A binder for this site on the NmrA-like domain-containing protein from Wallemia ichthyophaga had to deal with mixed chemistry. A helix presented small and aliphatic side chains, a neighbouring strand exposed backbone groups able to hydrogen-bond, and acidic residues bordered both. The problem was to cover the nonpolar surface without stripping water from polar groups and leaving them unpaired.

Target sequence: MQAHLKTEAYLAELAQSGKILYTAIREGLYNESYPLYLSGYNIQNPADEVKIPHDGGGKGVAWASIDNLGEATAKLVAKVAGGDKSWDDRVTNNMILLSGPKSYTLADTLAIISRKVGKDIKIKQVSVEEFSSQPHLLKAMEFYSRNDDDPVAGAKDWTKRWANAYDAIQRGETTVTSNALEELLEKKPISFEETIMNI

Starting nanobody (VHH, 121 residues): QVQLVESGGGSVQAGGSLRLSCAASGVTFPIHLMGWFRQAPGKQREFVAAIFIPRGKTYYADSVKGRFTITRDNAKNTMYLQMDSLKPEDTAVYYCNAVIGDSEGYLIMYWGQGTQVTVSS

Computed backbone of the complex, before any changes:
Amino acid sequence: MQAHLKTEAYLAELAQSGKILYTAIREGLYNESYPLYLSGYNIQNPADEVKIPHDGGGKGVAWASIDNLGEATAKLVAKVAGGDKSWDDRVTNNMILLSGPKSYTLADTLAIISRKVGKDIKIKQVSVEEFSSQPHLLKAMEFYSRNDDDPVAGAKDWTKRWANAYDAIQRGETTVTSNALEELLEKKPISFEETIMNI
Amino acid sequence: QVQLVESGGGSVQAGGSLRLSCAASGVTFPIHLMGWFRQAPGKQREFVAAIFIPRGKTYYADSVKGRFTITRDNAKNTMYLQMDSLKPEDTAVYYCNAVIGDSEGYLIMYWGQGTQVTVSS
């Protein structure tokens, strides 16, 4: 949140001074990235429980389909390049949020997955230390590690820092919905539920 | 600093082919989308083609569909536009565009300087 505000403030200052014209895009979290937020939950080998440093309630995630985001981004660039006057005020020296039309708590998100796999799945809130020490999560996160010399240590460091994503969700940084995605697509966006049910 | 450099422009007879390249340098975050736009004298800049990088999905303007092909080399951060069956109305300055992330989670649009394509009848 605060880092995004610094970028917007800097770009706005340059634009007010007449130095640049810009368009900034912020995307919602991808439907397809849900395992990153549910301790790597695997619907092909369903478990009864997920351990995360969050209780699953409160502010949610306005999930957005990655395929919808690709199409909408291409259409948005075309409107900016073509000078579409109906979009000028929204794109010129401005930020556009491309997020889903509905916010889902992590509990709501998991309830949809429970229906898909036919199993009642519970959230167990755990400490950041217990979360970041889960062997299956560390193994899955070696791919995202930047420490080629010691991939296990890198995965643990990354996973511990990843726990900060739950604080961002709790602060409401991922819950803001937007109509811009549907407007650009000119059709209903693919819902989180549709993405899950088609796995 | 991010820079986009187009190359491969030139003059060709109608029915001929050209291949444009766009190389992205100074990129420290993943490229989200790359595309081509063109502007003929006295006209507004118009969309030609784009590729959505995470899925590899391509998009084309109706005027070029079936004649132009956009591809990319992920390892080189380079995008290509193969232009076949060129027509005089394809004459324009072609601009590369890219949508690239930054350290703060924004996606920012960048533009190249353009390369001239001239198709004579």

All structures and binding effects here are model predictions, and experiments might show something different. Numbering runs sequentially along each chain and follows no antibody scheme. Each round was built on, and compared with, the best design so far, called the baseline.

## Round 1: positions 33, 59 and 99

With p.Leu33Phe/p.Tyr59Lys/p.Val99Met in place, the nanobody was predicted to bind far worse, and the baseline stayed. All three original residues lay against the target helix: Leu33 in CDR1 on Thr73 and Ala74, Tyr59 in CDR2 on Gly70 and Glu71, and Val99 in CDR3 on Thr73. Tyr59 also hydrogen-bonded to the Glu71 backbone. The variant could not be placed reliably on the target, so its contacts were unknown, and no single substitution could be blamed.

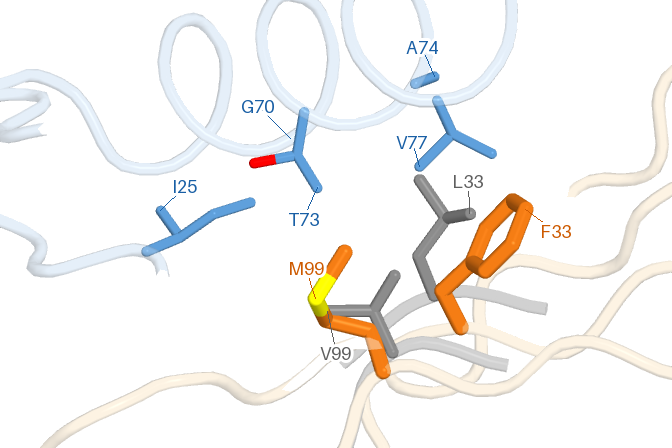
Substitutions p.Leu33Phe/p.Val99Met near target Thr73, Ala74 and Val77, with old side chains gray, new ones orange and target residues blue. Here and below, any dashes link polar atoms that lie close in one sampled model; the text counts only contacts that most of the models share.

## Round 2: position 107

The CDR3 substitution p.Leu107Ser sharply weakened predicted affinity and was dropped. Leu107 had made a backbone-to-backbone hydrogen bond with target Ile25 while packing against Ile25 and Glu27. Serine kept the bond but lost the packing, and binder Glu104 let go of target His4. Although contacts appeared elsewhere, backbone pairing apparently needed the support of a nonpolar side chain here.

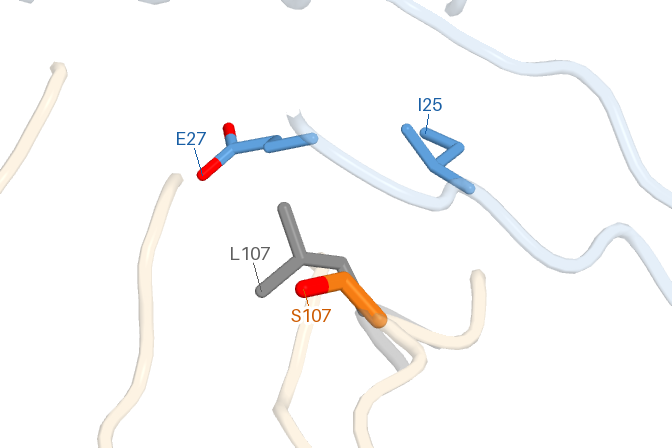
Substitution p.Leu107Ser beside target Ile25 and Glu27.

## Round 3: positions 59, 97 and 106

Modelled binding by the p.Tyr59Gln/p.Asn97Phe/p.Tyr106Gln variant trailed the baseline by a wide margin, so it was discarded. Binder Tyr106 had touched target His4, Thr7, Glu8, Ala24 and Met95, with hydrogen bonds to Glu8 and the His4 backbone, whereas glutamine reached only Thr7. Gln59 held on to target Glu71 but lost Gly70, and Phe97 gained packing against target Val77. Losing the aromatic surfaces may have outweighed that gain, though the effects could not be separated.

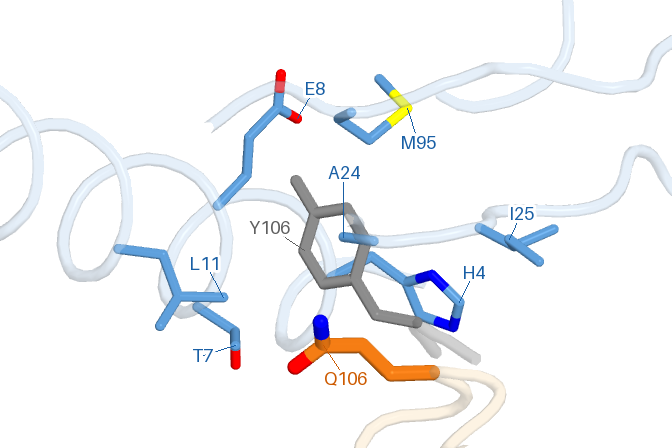
Substitution p.Tyr106Gln among target His4, Thr7, Glu8, Ala24 and Met95.

## Round 4: positions 52, 99 and 107

When introduced together, p.Phe52Tyr/p.Val99Met/p.Leu107Ile had little effect on predicted binding and were not kept. In CDR2, Phe52 had rested on target Ile66 and Gly70, while tyrosine covered Leu69, Gly70 and Thr73 and hydrogen-bonded to Glu27. Met99 traded target Thr73 for Ile25 and Val77, and Ile107 retained leucine's contacts. The neutral total could have hidden opposing effects.

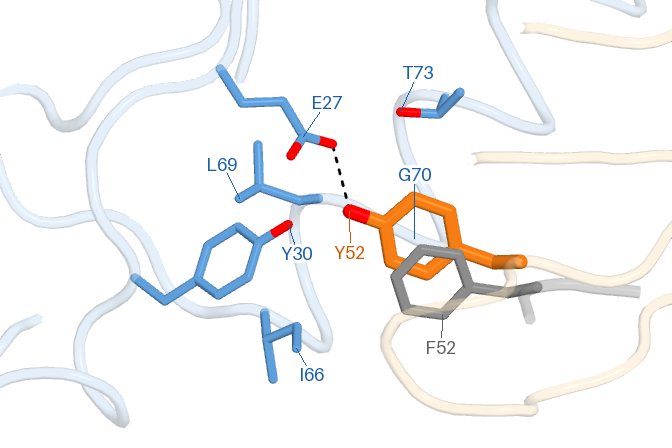
Substitution p.Phe52Tyr near target Glu27, Ile66, Leu69, Gly70 and Thr73.

## Round 5: position 108

Owing to p.Ile108Leu, the computed interaction was reinforced, and this variant became the baseline. Both isomers of this CDR3 residue lay against target Ala24, so the contacts did not explain the gain. Moving the branch away from the backbone may have eased the fit beside the strand.

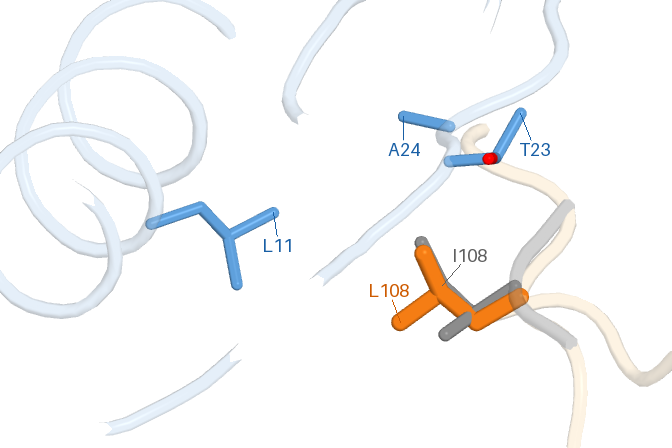
Substitution p.Ile108Leu beside target Leu11, Thr23 and Ala24.

## Round 6: position 52

With p.Phe52Trp in place, the nanobody was expected to bind about as well, so phenylalanine stayed. The indole kept target Gly70, added Leu69 and Thr73, and replaced packing against Ile66 with a hydrogen bond to its backbone. Binder His32 meanwhile lost its hydrogen bond to target Glu27, which perhaps offset the additions.

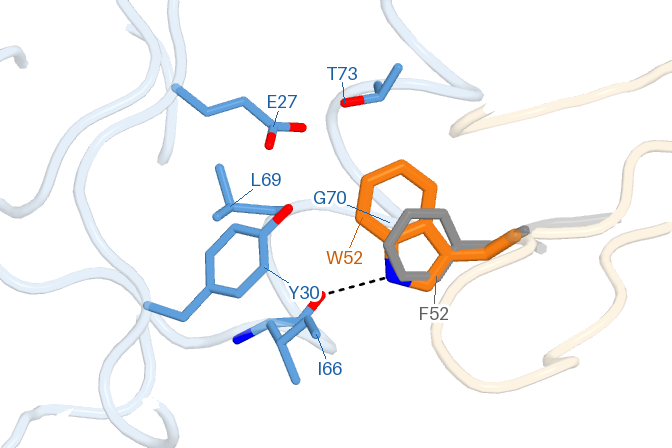
Substitution p.Phe52Trp near target Ile66, Leu69, Gly70 and Thr73.

## Round 7: positions 55, 102 and 106

The combination p.Arg55Asn/p.Asp102Asn/p.Tyr106Glu improved predicted affinity, and all three were carried forward. In CDR2, Arg55's salt bridge to target Asp67 gave way to an Asn55 hydrogen bond with Asp67 and packing against Ile66. Binder Pro54 settled onto target Tyr30 and Ile66, while binder Phe52 moved from Ile66 to Leu69.

In CDR3, Asp102 had only grazed target Thr7, and Asn102 made no lasting contact. Glu106 gave up most of tyrosine's partners but kept target Ala24 and formed a salt bridge with Arg26, despite sitting near the like charge of Glu8. Either the reseated CDR2 or the new charge pair could have helped, and no substitution was tested alone.

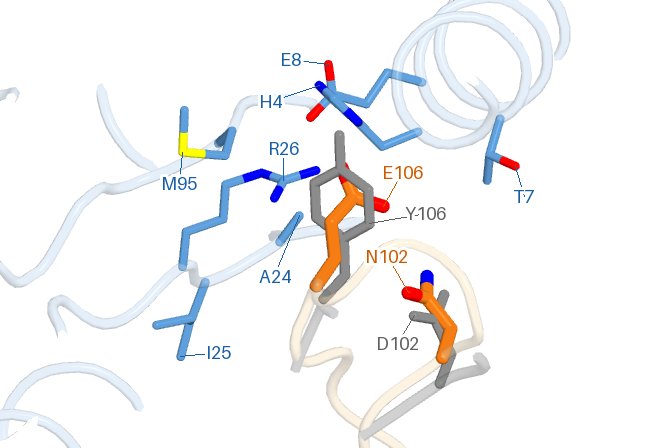
Substitutions p.Asp102Asn/p.Tyr106Glu near target Thr7, Glu8, Ala24 and Arg26.

## Round 8: position 54

Predicted binding by the p.Pro54Tyr variant fell far behind the baseline, and proline was retained. Tyrosine still touched target Ile66 but lost Tyr30, and the nanobody shifted on the target. Binder His32, Phe52 and Asn55 lost their packing against target Glu27, Leu69 and Ile66, respectively. Proline's compact, rigid ring probably helped seat the loop.

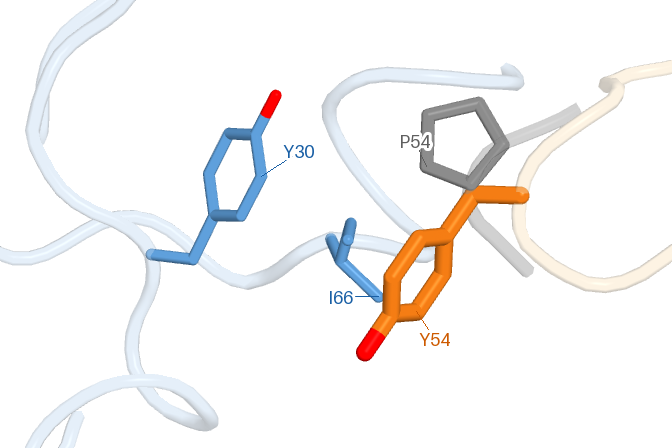
Substitution p.Pro54Tyr beside target Tyr30 and Ile66.

## Round 9: position 52

When introduced into the baseline, p.Phe52Ile severely impaired modelled binding and was rejected. Phenylalanine had covered target Leu69 and Gly70, but no dependable arrangement emerged for isoleucine. Glycine leaves a flat patch on a helix, and the tolerance of tyrosine and tryptophan suggested that a ring suited it better than a branched aliphatic group.

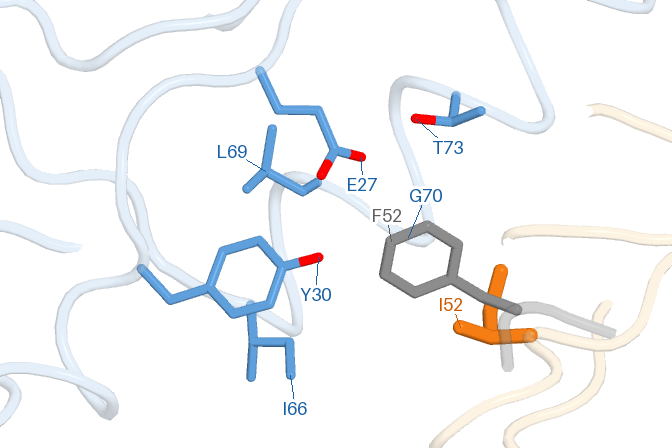
Substitution p.Phe52Ile, laid onto the earlier design's pose, near target Leu69, Gly70 and Thr73.

## Round 10: position 97

After p.Asn97Leu, the computed interaction was essentially undisturbed, and the baseline stood. This CDR3 asparagine had only brushed target Val77. Leucine packed against it, but binder Trp111 lost that same contact and binder Leu33 lost target Ala74, so packing seemed merely to have been redistributed.

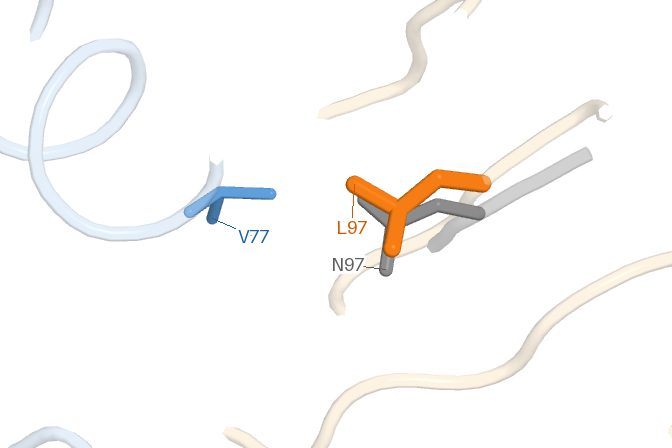
Substitution p.Asn97Leu beside target Val77.

## Round 11: position 55

With p.Asn55Trp in place, the nanobody was predicted to bind much worse, so asparagine stayed. Tryptophan still hydrogen-bonded to target Asp67 but no longer rested on Ile66. Binder Pro54 also came off target Tyr30 and Ile66, and binder Phe52 off Leu69. The bulky, rigid indole probably unseated its neighbours.

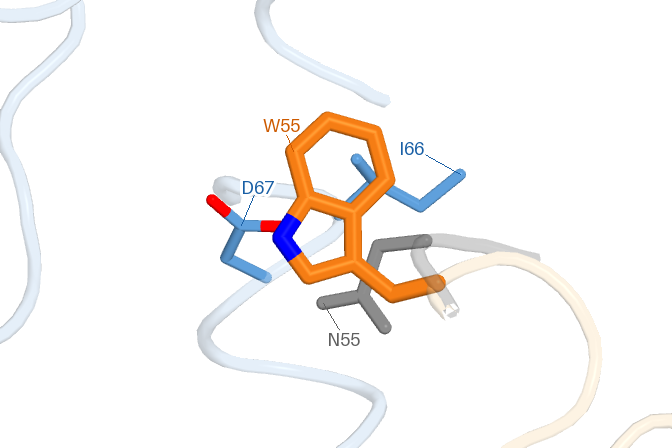
Substitution p.Asn55Trp beside target Ile66 and Asp67.

## Round 12: position 52

Retested on the newer baseline, p.Phe52Trp left predicted affinity about as it was and was not adopted. Tryptophan kept target Leu69 and Gly70, added Glu27 and Thr73, and hydrogen-bonded to the Ile66 backbone. However, binder His32 lost its hold on target Glu27, and binder Asn55 came off Ile66. The larger ring again appeared to gain at its neighbours' expense.

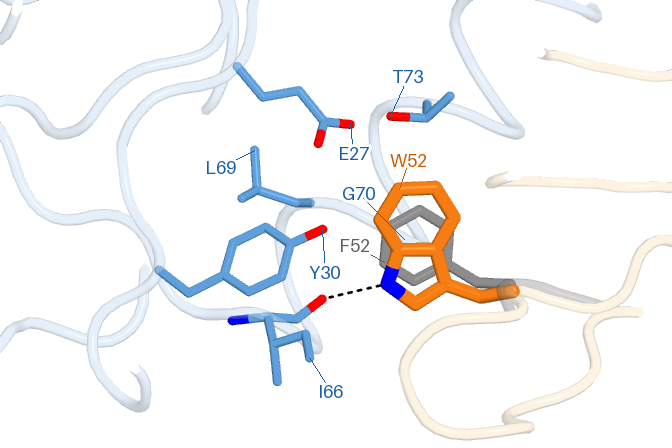
Substitution p.Phe52Trp among target Glu27, Ile66, Leu69, Gly70 and Thr73.

## Round 13: position 97

Modelled binding by the p.Asn97His variant resembled that of the baseline, which was kept. Like leucine, histidine turned a glancing touch on target Val77 into packing, while binder Leu33 lost target Ala74. Filling this space seemed to offer no net benefit.

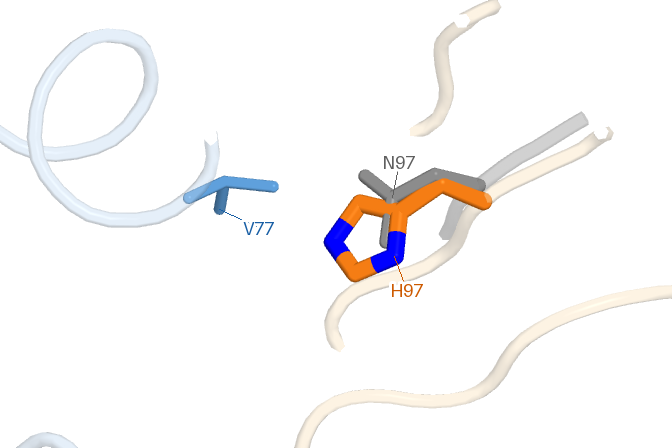
Substitution p.Asn97His beside target Val77.

## Round 14: position 105

When introduced into CDR3, p.Gly105Leu impaired predicted binding and was dropped. Leucine, like glycine, only skimmed target Ile25 and Arg26, while binder Glu104 lost its backbone hydrogen bond to Arg26. Glycine may have allowed a loop conformation that leucine strained.

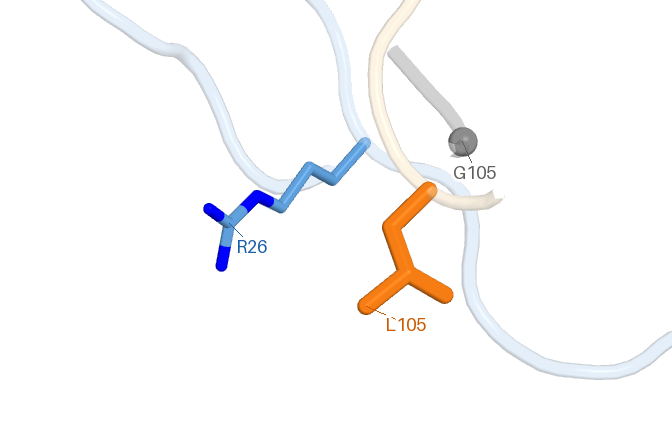
Substitution p.Gly105Leu beside target Arg26.

## Round 15: position 33

Owing to p.Leu33Tyr, the modelled interaction was strengthened, giving a new baseline. Tyrosine kept leucine's contacts with target Thr73 and Ala74 and extended along the helix to Val77, while binder Met109 gained target Leu76. Broader nonpolar coverage was a likely reason. The similar phenylalanine in round 1 had come with two other substitutions, so that result did not rule out a ring here.

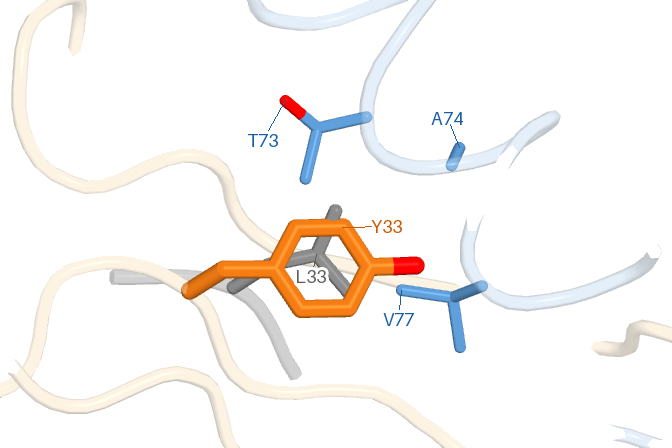
Substitution p.Leu33Tyr against target Thr73, Ala74 and Val77.

## Round 16: position 107

With p.Leu107Ile in place, the nanobody was expected to bind far worse, and leucine stayed. Local contacts did not explain this, since isoleucine kept the backbone bond to target Ile25 and the packing against Ile25 and Glu27. Nearby, binder Glu104, Glu106 and Met109 lost contacts with target Arg26, Ala24 and Leu76, respectively. Branching next to the backbone may have distorted this version of CDR3, whereas the same substitution had been tolerated among different neighbours in round 4.

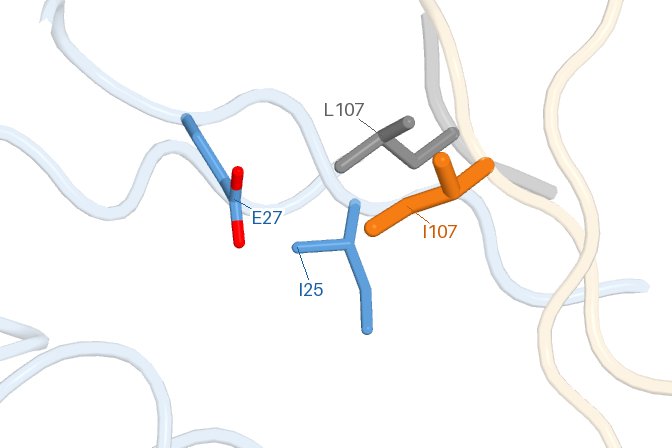
Substitution p.Leu107Ile beside target Ile25 and Glu27.

## Round 17: position 109

The CDR3 substitution p.Met109Ser greatly weakened predicted affinity and was rejected. Methionine had bridged Thr23 and Ile25 on the target strand and Leu76, Val77 and Val80 on its helix. Serine scarcely reached Thr23, and was presumably too short and polar to fill that hydrophobic space.

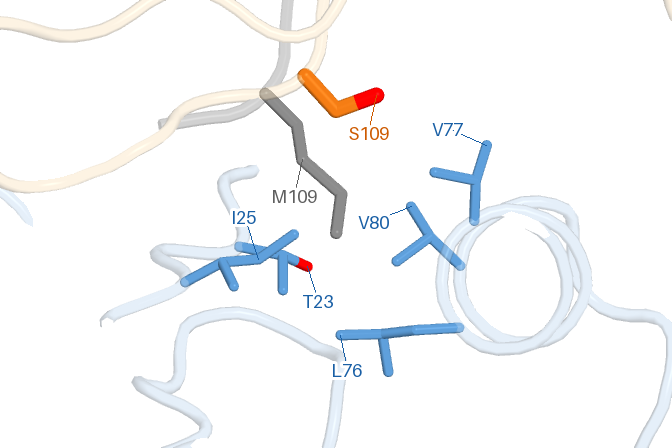
Substitution p.Met109Ser among target Thr23, Ile25, Leu76, Val77 and Val80.

## The resulting design

The overall best design came from round 15 and carried p.Leu33Tyr/p.Arg55Asn/p.Asp102Asn/p.Tyr106Glu/p.Ile108Leu. It was predicted to bind far better than the starting nanobody, with a confidently modelled interface.

Final sequence: QVQLVESGGGSVQAGGSLRLSCAASGVTFPIHYMGWFRQAPGKQREFVAAIFIPNGKTYYADSVKGRFTITRDNAKNTMYLQMDSLKPEDTAVYYCNAVIGNSEGELLMYWGQGTQVTVSS

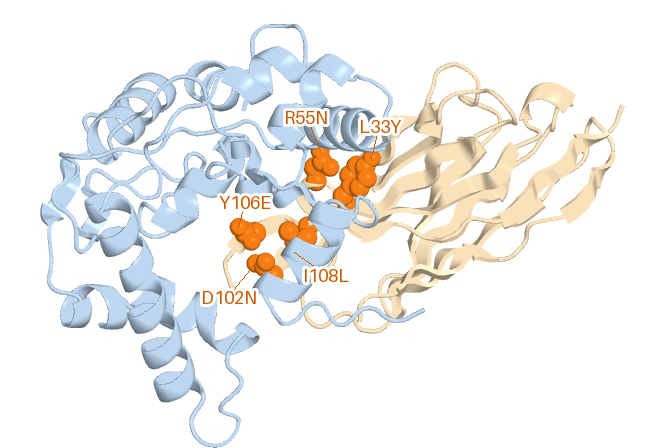
The whole final complex, with the target pale blue, the binder pale orange and side chains that differ from the start as orange spheres.

## What the target wanted

Along the target strand, the predictions favored backbone pairing supported by nonpolar side chains: binder Leu107 on target Ile25, leucine over isoleucine at 108, and a long hydrophobic Met109 between strand and helix. On the helix they favored aromatic coverage, with binder Tyr33 reaching target Val77 and phenylalanine or tryptophan at 52 over target Gly70. Framework Phe37, Arg45, Phe47 and Trp111 also touched the helix but were never varied.

In the binder loops, the predictions favored compact Pro54 and flexible Gly105. Asn55, Asn102 and Glu106 were supported only as a set, and Glu106's salt bridge was absent from the final model. Larger residues at 97 brought no predicted gain. The changes to avoid were serine at 107 or 109, isoleucine at 52 or (in the later CDR3) at 107, leucine at 105, and large rings at 54 or 55.